Researcher: The target is 5-carboxymethyl-2-hydroxymuconate isomerase from Pseudoalteromonas.

Target sequence: MPHIIIEHSPTLQIDASELLSSVHQSVIDSTLFDITTIKTRLIEYQACLLGDGKKDFVHVQIHLLEGRTQAQKQILSELVLARLQHVLSDSVSLSVHPYDLDPTIYRKN

Starting nanobody sequence: QLQLVESGGGLVQAGGSMRLSCAASRNSDILAMGWHRQAPGKQRELVAKILLNFPVYADSVKGRFTISRDNTKNTVYLQMNSLKVEDTAVYYCAAKQPGSNDDYWGQGTQVTVSS

This is the structural model for those sequences.
């Protein structure tokens, strides 16, 4: 059940479908989820400023139901980060963070 | 404790090739292995890493360096081709275990590329 949110700067040099599919596949490769439940989306911001002076960033939020171990979540973050590093230049600021959702309040159809 | 045993390194002419090896000491649960380097007066930087079987390279070495892993031996190799003077650095093997915030590091091996 993960919701994957890819956030990025407006000037990022990559085809959006390539970025989307790369991140989606990295989440599949984690083997933590039923593939049919993975929902991946992309948000391009209108503007950004980065404290280190870099022009571009990609940040991935991964919202998943609680219950995975810290080790499993670290593996997930590292897989997503490695995939981003593979398709993007070193000049892009990259970060990934998983967030536990409380299954007692999460609802879907 | 996980220990990393590096081999390779030394002096090579610009345009030449060199291969580094790093073996993990044990049947340890290892998420990723790779190489970082540090030139004098500079910060340690990622050169290449392999997570499961998925390689990642720094921009400065893409197309020249190849990382590979022998999954049966917990050993990683770095093939360095078309070496440049700018590749001169101490190269450190690194490994990450699941659940650890810190990497394990080798002692480092000097690579010197002469013009």
């Amino acid at each position: 059940m993960p919701h994957i949110i890819i956030e990025h700067s407006p000037t990022l040099q990559i085809d959006a479908s390539e970025l989307l599919s790369s991140v989606h596949q990295s989440v599949i490769d984690s083997t933590l989820f039923d593939i049919t439940t993975i929902k991946t989306r992309l948000i391009e911001y209108q503007a950004c400023l980065l404290g280190d002076g870099k022009k571009d960033f990609v940040h991935v939020q991964i919202h998943l139901l609680e219950g995975r171990t810290q080790a499993q979540k670290q593996i997930l973050s590292e897989l997503v980060l490695a995939r981003l590093q593979h398709v993007l230049s070193d000049s892009v600021s990259l970060s990934v963070h998983p967030y536990d959702l409380d299954p007692t309040i999460y609802r879907k159809n | 404790q996980l220990q990393l045993v590096e081999s390779g390194g030394g002096l090579v002419q610009a345009g030449g090739s060199m291969r580094l090896s790093c073996a993990a000491s044990r049947n340890s649960d290892i998420l990723a292995m790779g190489w970082h380097r540090q030139a004098p007066g500079k910060q340690r930087e990622l050169v290449a890493k392999i997570l499961l079987n998925f390689p990642v390279y720094a921009d400065s070495v893409k197309g020249r360096f190849t990382i590979s892993r022998d999954n049966t031996k917990n050993t990683v190799y770095l093939q360095m081709n078309s070496l440049k003077v700018e590749d001169t650095a101490v190269y450190y093997c690194a490994a990450k275990q699941p659940g650890s915030n810190d990497d394990y590091w080798g002692q480092g091996t000097q690579v010197t590329v002469s013009s």

Modeller: All structures and effects on binding here are computed rather than measured, and reflect how a structure prediction model judges the interface.

Researcher: The starting nanobody, numbered sequentially along its chain, is the first template. What does K49->T in CDR2 do?

Modeller: It is predicted to impair binding. The binder's K49 forms a salt bridge with target E78 and a hydrogen bond to target Q85. Threonine is uncharged and probably too short to replace either, though the variant has no reliable pose to confirm this. The template keeps K49.

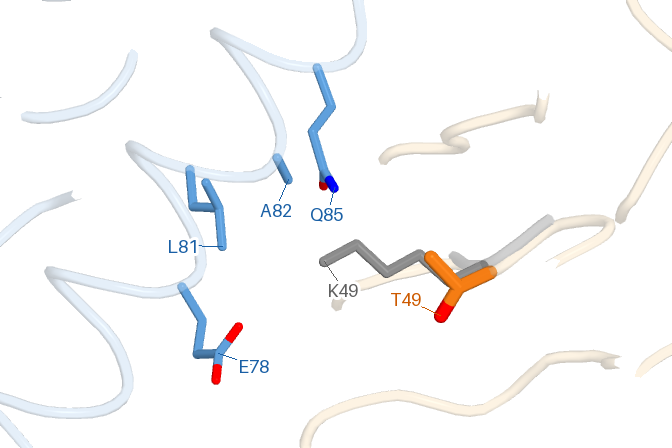
K49->T, with the old side chain in gray, the new one in orange, and target E78, L81, A82 and Q85 in blue. In every panel, a dashed line is a polar contact in that particular model; the text follows the consensus of the predictions, so the two can differ.

Researcher: How about L51->K, in the same loop?

Modeller: That mutation is predicted to impair binding severely, so it is dropped. Leucine rests against E78 and L79 on a helical part of the target. The lysine variant cannot be placed with confidence, but partly burying its charge beside L79 may cost more than any attraction to E78 returns.

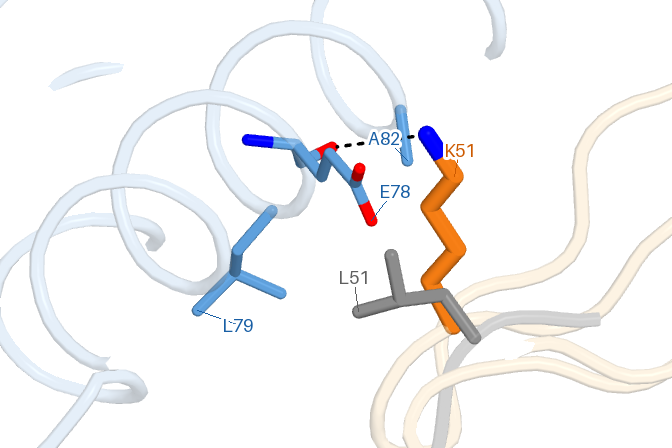
L51->K beside target E78, L79 and A82.

Researcher: What happens with the CDR2 pair F54->W/V56->D?

Modeller: Together they are predicted to impair binding greatly, and neither is kept. In the template, F54 lies against target A82, R83 and H86, and V56 against A82 and Q85. No dependable pose emerges for the pair. A bulkier ring or a charge beside the nonpolar A82 could each do harm, and this step cannot separate them.

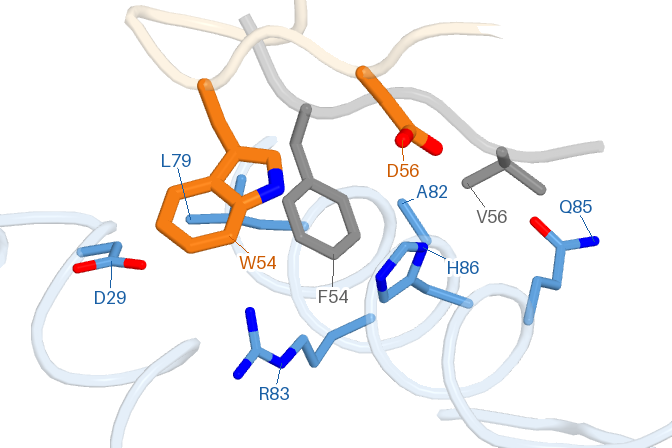
F54->W/V56->D with target D29, L79, A82, R83, Q85 and H86.

Researcher: And F54->R alone?

Modeller: Arginine is predicted to impair binding sharply, so F54 stays. The variant's position on the target is uncertain. My inference is that a flexible, positive side chain is a poor replacement for a hydrophobic ring, especially beside the target's own positive R83.

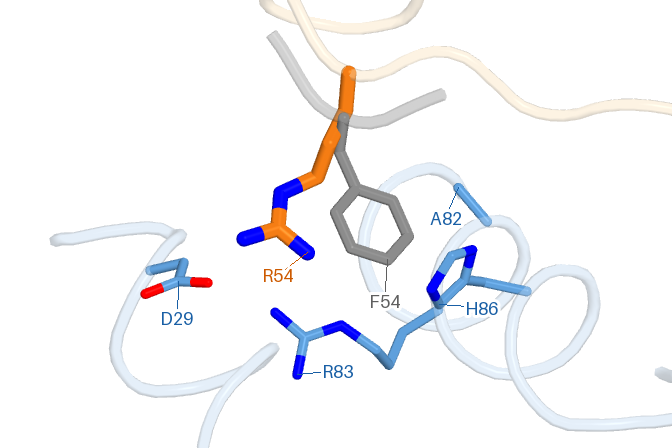
F54->R with target D29, A82, R83 and H86.

Researcher: Over in CDR3, what does K96->R do?

Modeller: Predicted binding is about the same. Lysine both packs against target E78 and forms a salt bridge with it, while arginine retains only the salt bridge. Either positive residue seems to serve, and the template keeps K96.

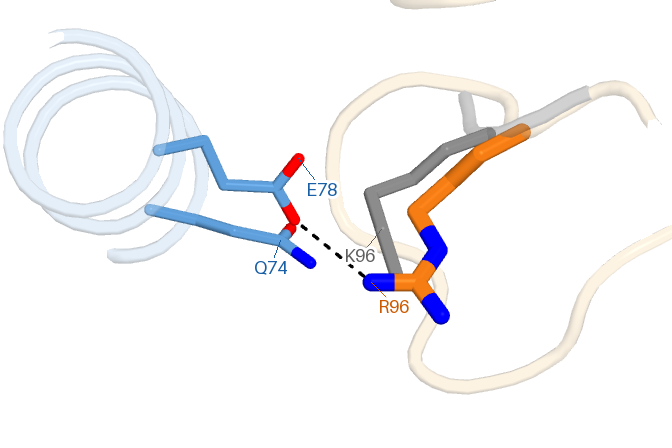
K96->R near target Q74 and E78.

Researcher: What about L31->N in CDR1?

Modeller: This step is predicted to impair binding and is not carried forward. L31 sits against target I75 and E78. There is no trustworthy pose for the asparagine variant, but a small polar amide would plausibly cover the hydrophobic I75 less well.

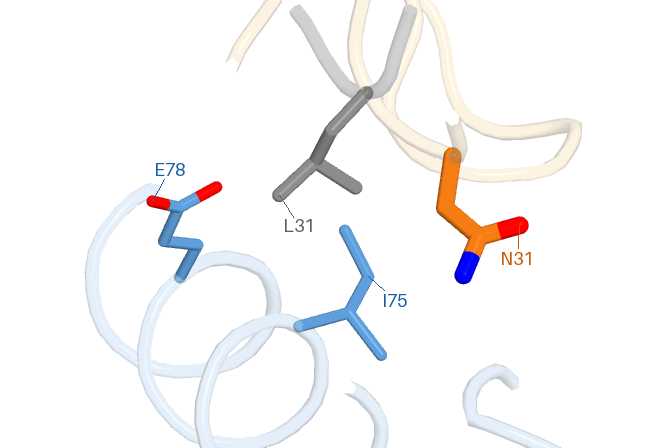
L31->N beside target I75 and E78.

Researcher: Back in CDR2, how does L51->V fare?

Modeller: It is predicted to improve binding greatly. Valine keeps leucine's contacts with target E78 and L79 and adds A82. It is still hydrophobic, but shorter and branched closer to the backbone, which may let the loop settle more snugly against the helix. This variant becomes the template.

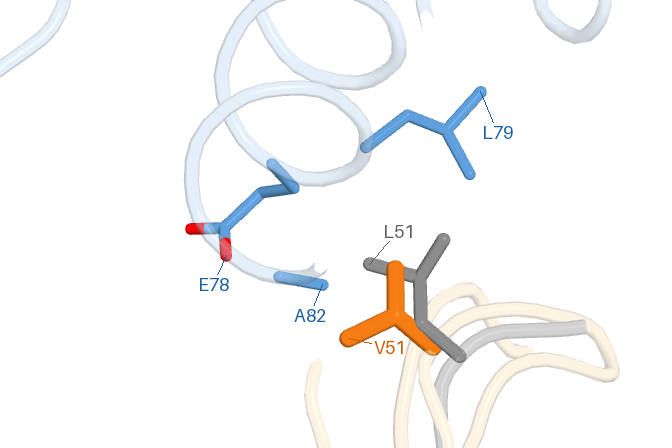
L51->V beside target E78, L79 and A82.

Researcher: With V51 in place, what does F54->N do?

Modeller: The mutation is predicted to impair binding severely. Where phenylalanine covers target A82, R83 and H86, asparagine only grazes L79 and R83. It appears too small and polar to supply that packing, so the template retains F54.

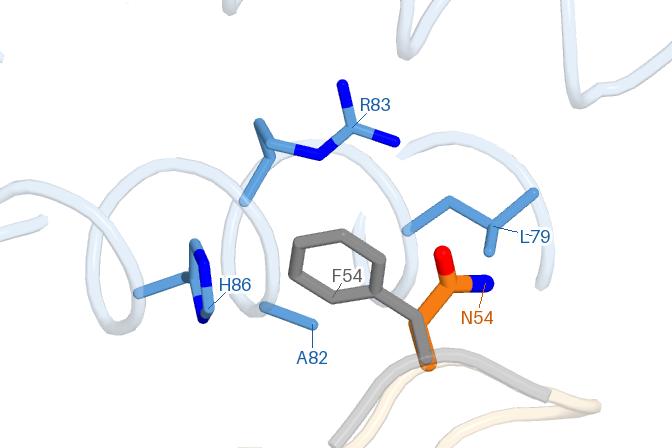
F54->N with target L79, A82, R83 and H86.

Researcher: What comes of S100->E/N101->R in CDR3?

Modeller: The pair is predicted to improve binding, and both mutations enter the template. The contacts do not explain why. Binder position 100 makes the same backbone hydrogen bond to target Q74 before and after, and position 101 has no lasting contact with the target in either form. Neither mutation can be credited alone.

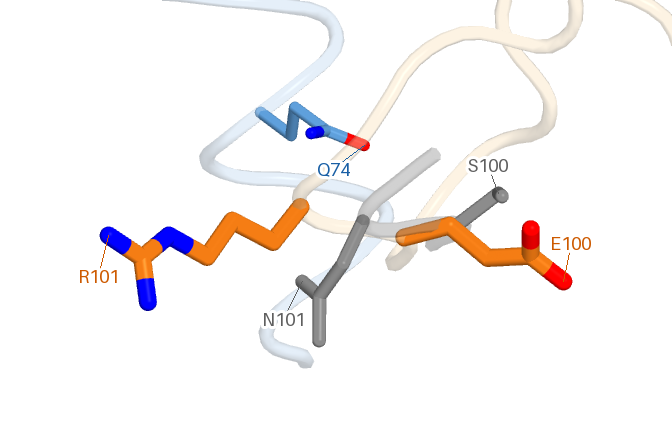
S100->E/N101->R with target Q74.

Researcher: And G99->H, next door?

Modeller: Histidine is predicted to impair binding greatly. The backbone hydrogen bond to target Q74 survives and the new side chain meets target A71, but the binder's L31 loses the contact it has with Q74 in the current template. Glycine may allow a loop shape that a side chain disturbs. G99 stays.

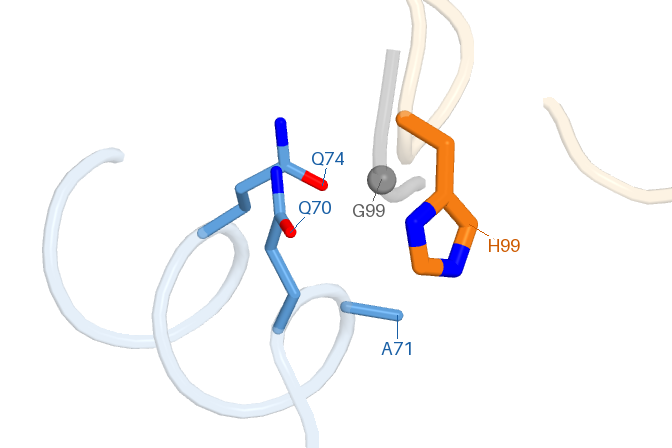
G99->H near target Q70, A71 and Q74.

Researcher: What does P98->D do in that loop?

Modeller: It is predicted to impair binding sharply and is set aside. Proline only brushes target A71, Q74 and I75. Aspartate packs against A71, and the binder's K49 gains a salt bridge to E78 relative to the current template, so the contacts do not account for the loss. Proline's rigidity may help hold CDR3 in shape.

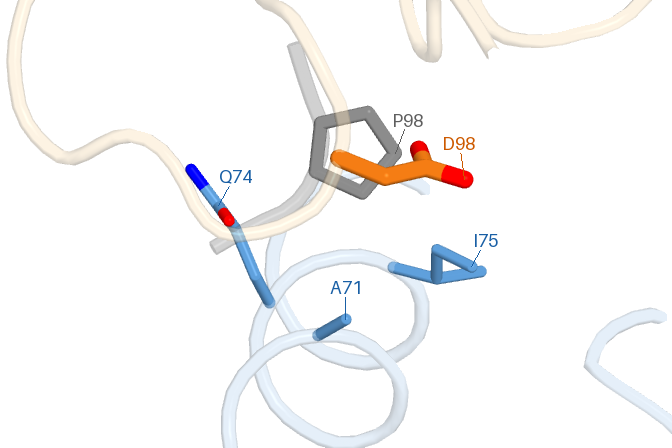
P98->D near target A71, Q74 and I75.

Researcher: How about V56->Q/G99->S, spanning CDR2 and CDR3?

Modeller: This combination is predicted to impair binding severely, leaving the template unchanged. Without a credible pose, I cannot say what becomes of V56's packing against target A82 and Q85, or of G99's backbone bond to Q74. The longer polar residue at 56, the loss of glycine, or both could be responsible.

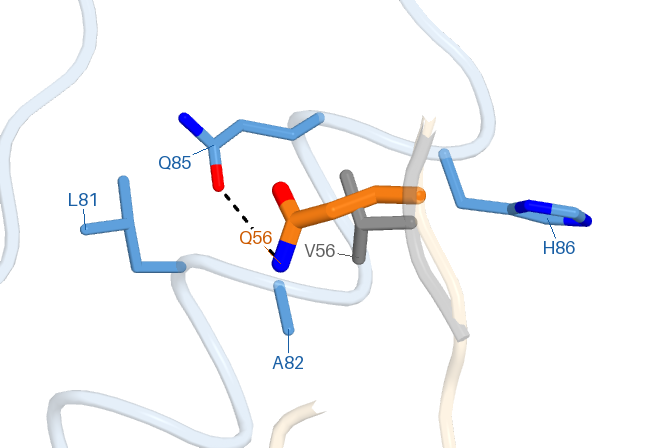
V56->Q with target L81, A82, Q85 and H86.

Researcher: What is the outcome of F54->I?

Modeller: Binding is predicted to stay roughly level. Isoleucine covers the same target residues, A82, R83 and H86. The binder's P55 gains packing and a backbone hydrogen bond with H86, while L31 loses target Q74 and V51 loses target L79. This suggests that position 54 needs suitable hydrophobic bulk more than an aromatic ring. The template keeps F54.

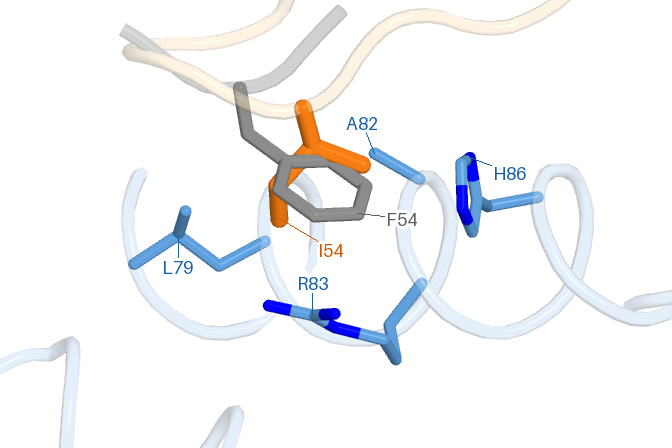
F54->I with target L79, A82, R83 and H86.

Researcher: And L31->Y/G99->K, in CDR1 and CDR3?

Modeller: The two together are predicted to impair binding, so the pair is not kept. Y31 touches target I75 and E78 but lacks leucine's contact with Q74, while K99 preserves the backbone bond to Q74. New contacts from binder K49, L52 and P98 to target E78, I75 and A71, respectively, evidently do not compensate. This step alone cannot assign the loss to either mutation.

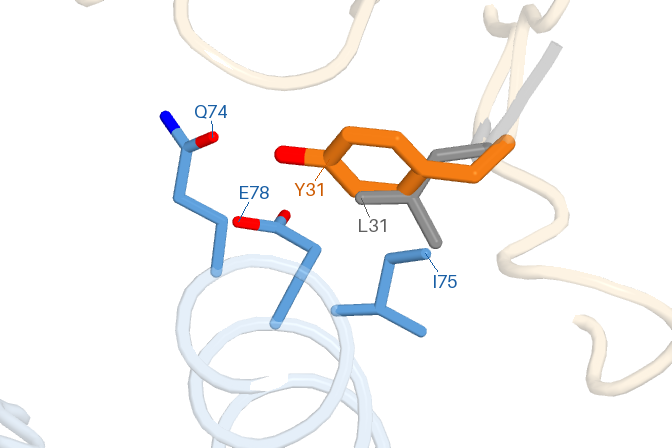
L31->Y beside target Q74, I75 and E78.

Researcher: What does V56->L do in CDR2?

Modeller: It is predicted to impair binding greatly. Leucine keeps target A82 and Q85 and also reaches H86, but its neighbours rearrange. Binder L31, V51 and L52 lose target E78, A82 and L79, respectively, while K49, L52 and F54 pick up A82, I75 and L79. The extra length may shift the binder's seat on the helix. V56 stays.

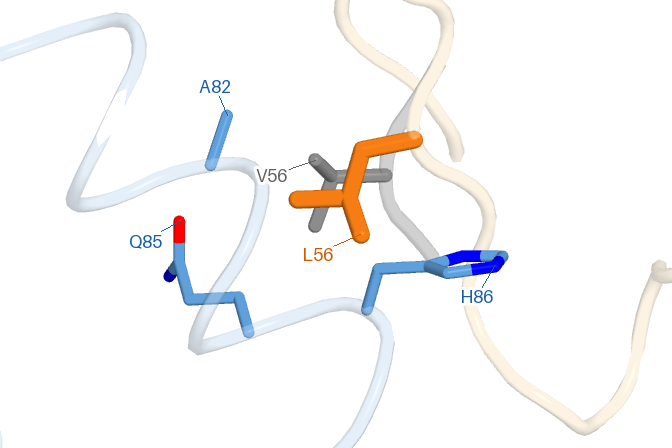
V56->L with target A82, Q85 and H86.

Researcher: How does F54->W fare by itself?

Modeller: Tryptophan is predicted to impair binding and is not adopted. It holds target R83 and H86 but trades A82 for L79, and binder P55 gains a backbone hydrogen bond to H86. The larger ring may fit poorly over A82, which both phenylalanine and isoleucine reach.

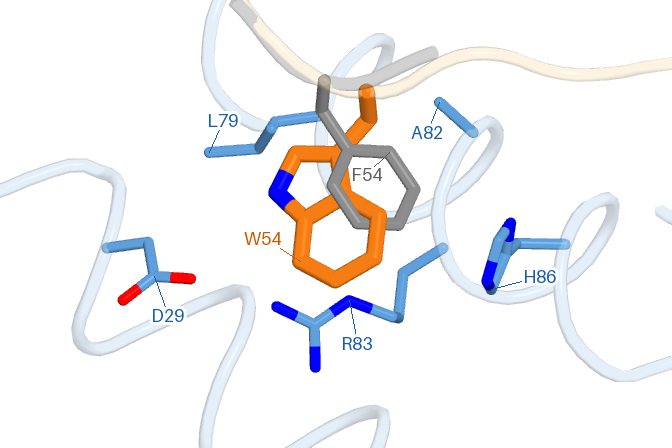
F54->W with target D29, L79, A82, R83 and H86.

Researcher: And L31->Y by itself?

Modeller: That mutation is predicted to improve binding, and it joins the template. Tyrosine touches target Q74, I75 and E78, as leucine does, while framework D59 stops packing against target S89. The contacts show no clear gain, though the broad ring may cover the same patch more fully. Since L31->Y/G99->K starts from the same template, its loss points to K99, at least alongside Y31.

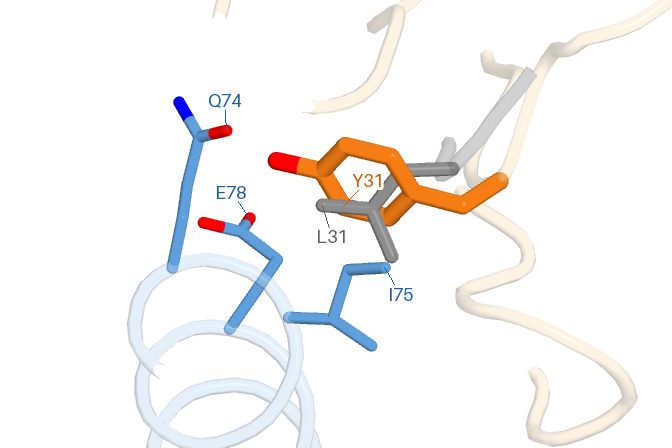
L31->Y with target Q74, I75 and E78.

Researcher: Which design ranks best overall?

Modeller: The one carrying L31->Y/L51->V/S100->E/N101->R. Together these are predicted to improve binding greatly over the start, and the interface is modelled with confidence.

Its sequence: QLQLVESGGGLVQAGGSMRLSCAASRNSDIYAMGWHRQAPGKQRELVAKIVLNFPVYADSVKGRFTISRDNTKNTVYLQMNSLKVEDTAVYYCAAKQPGERDDYWGQGTQVTVSS

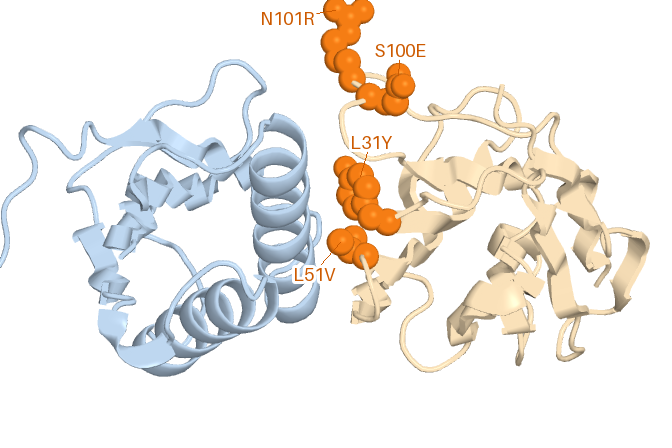
The whole final complex, with the target in pale blue, the binder in pale orange and the side chains that differ from the start as orange spheres.

Researcher: What does this target want from a binder?

Modeller: The predictions favor closely sized hydrophobic side chains along the target's helical surface from Q74 to H86. In CDR2, that means valine at 51 against E78, L79 and A82, valine at 56 against A82 and Q85, and phenylalanine or isoleucine at 54 against A82, R83 and H86. In CDR1, they favor tyrosine at 31 over Q74, I75 and E78.

Around that packing, they favor positive residues near target E78: lysine at 49, which also bonds to Q85, and lysine or arginine at 96. CDR3 meets target Q74 through its backbone and does best with P98, G99 and the E100/R101 pair. Binder L52 rests on target L79, and D59 hydrogen bonds to the target loop at S89 and D90, but neither is varied, so their preferences are unknown.

The predictions disfavor threonine at 49, polar or charged replacements such as N31, K51, N54 and R54, extra bulk such as W54 and L56, and giving up P98 or G99. An added contact is no guarantee of better predicted binding, particularly when neighbouring residues lose theirs.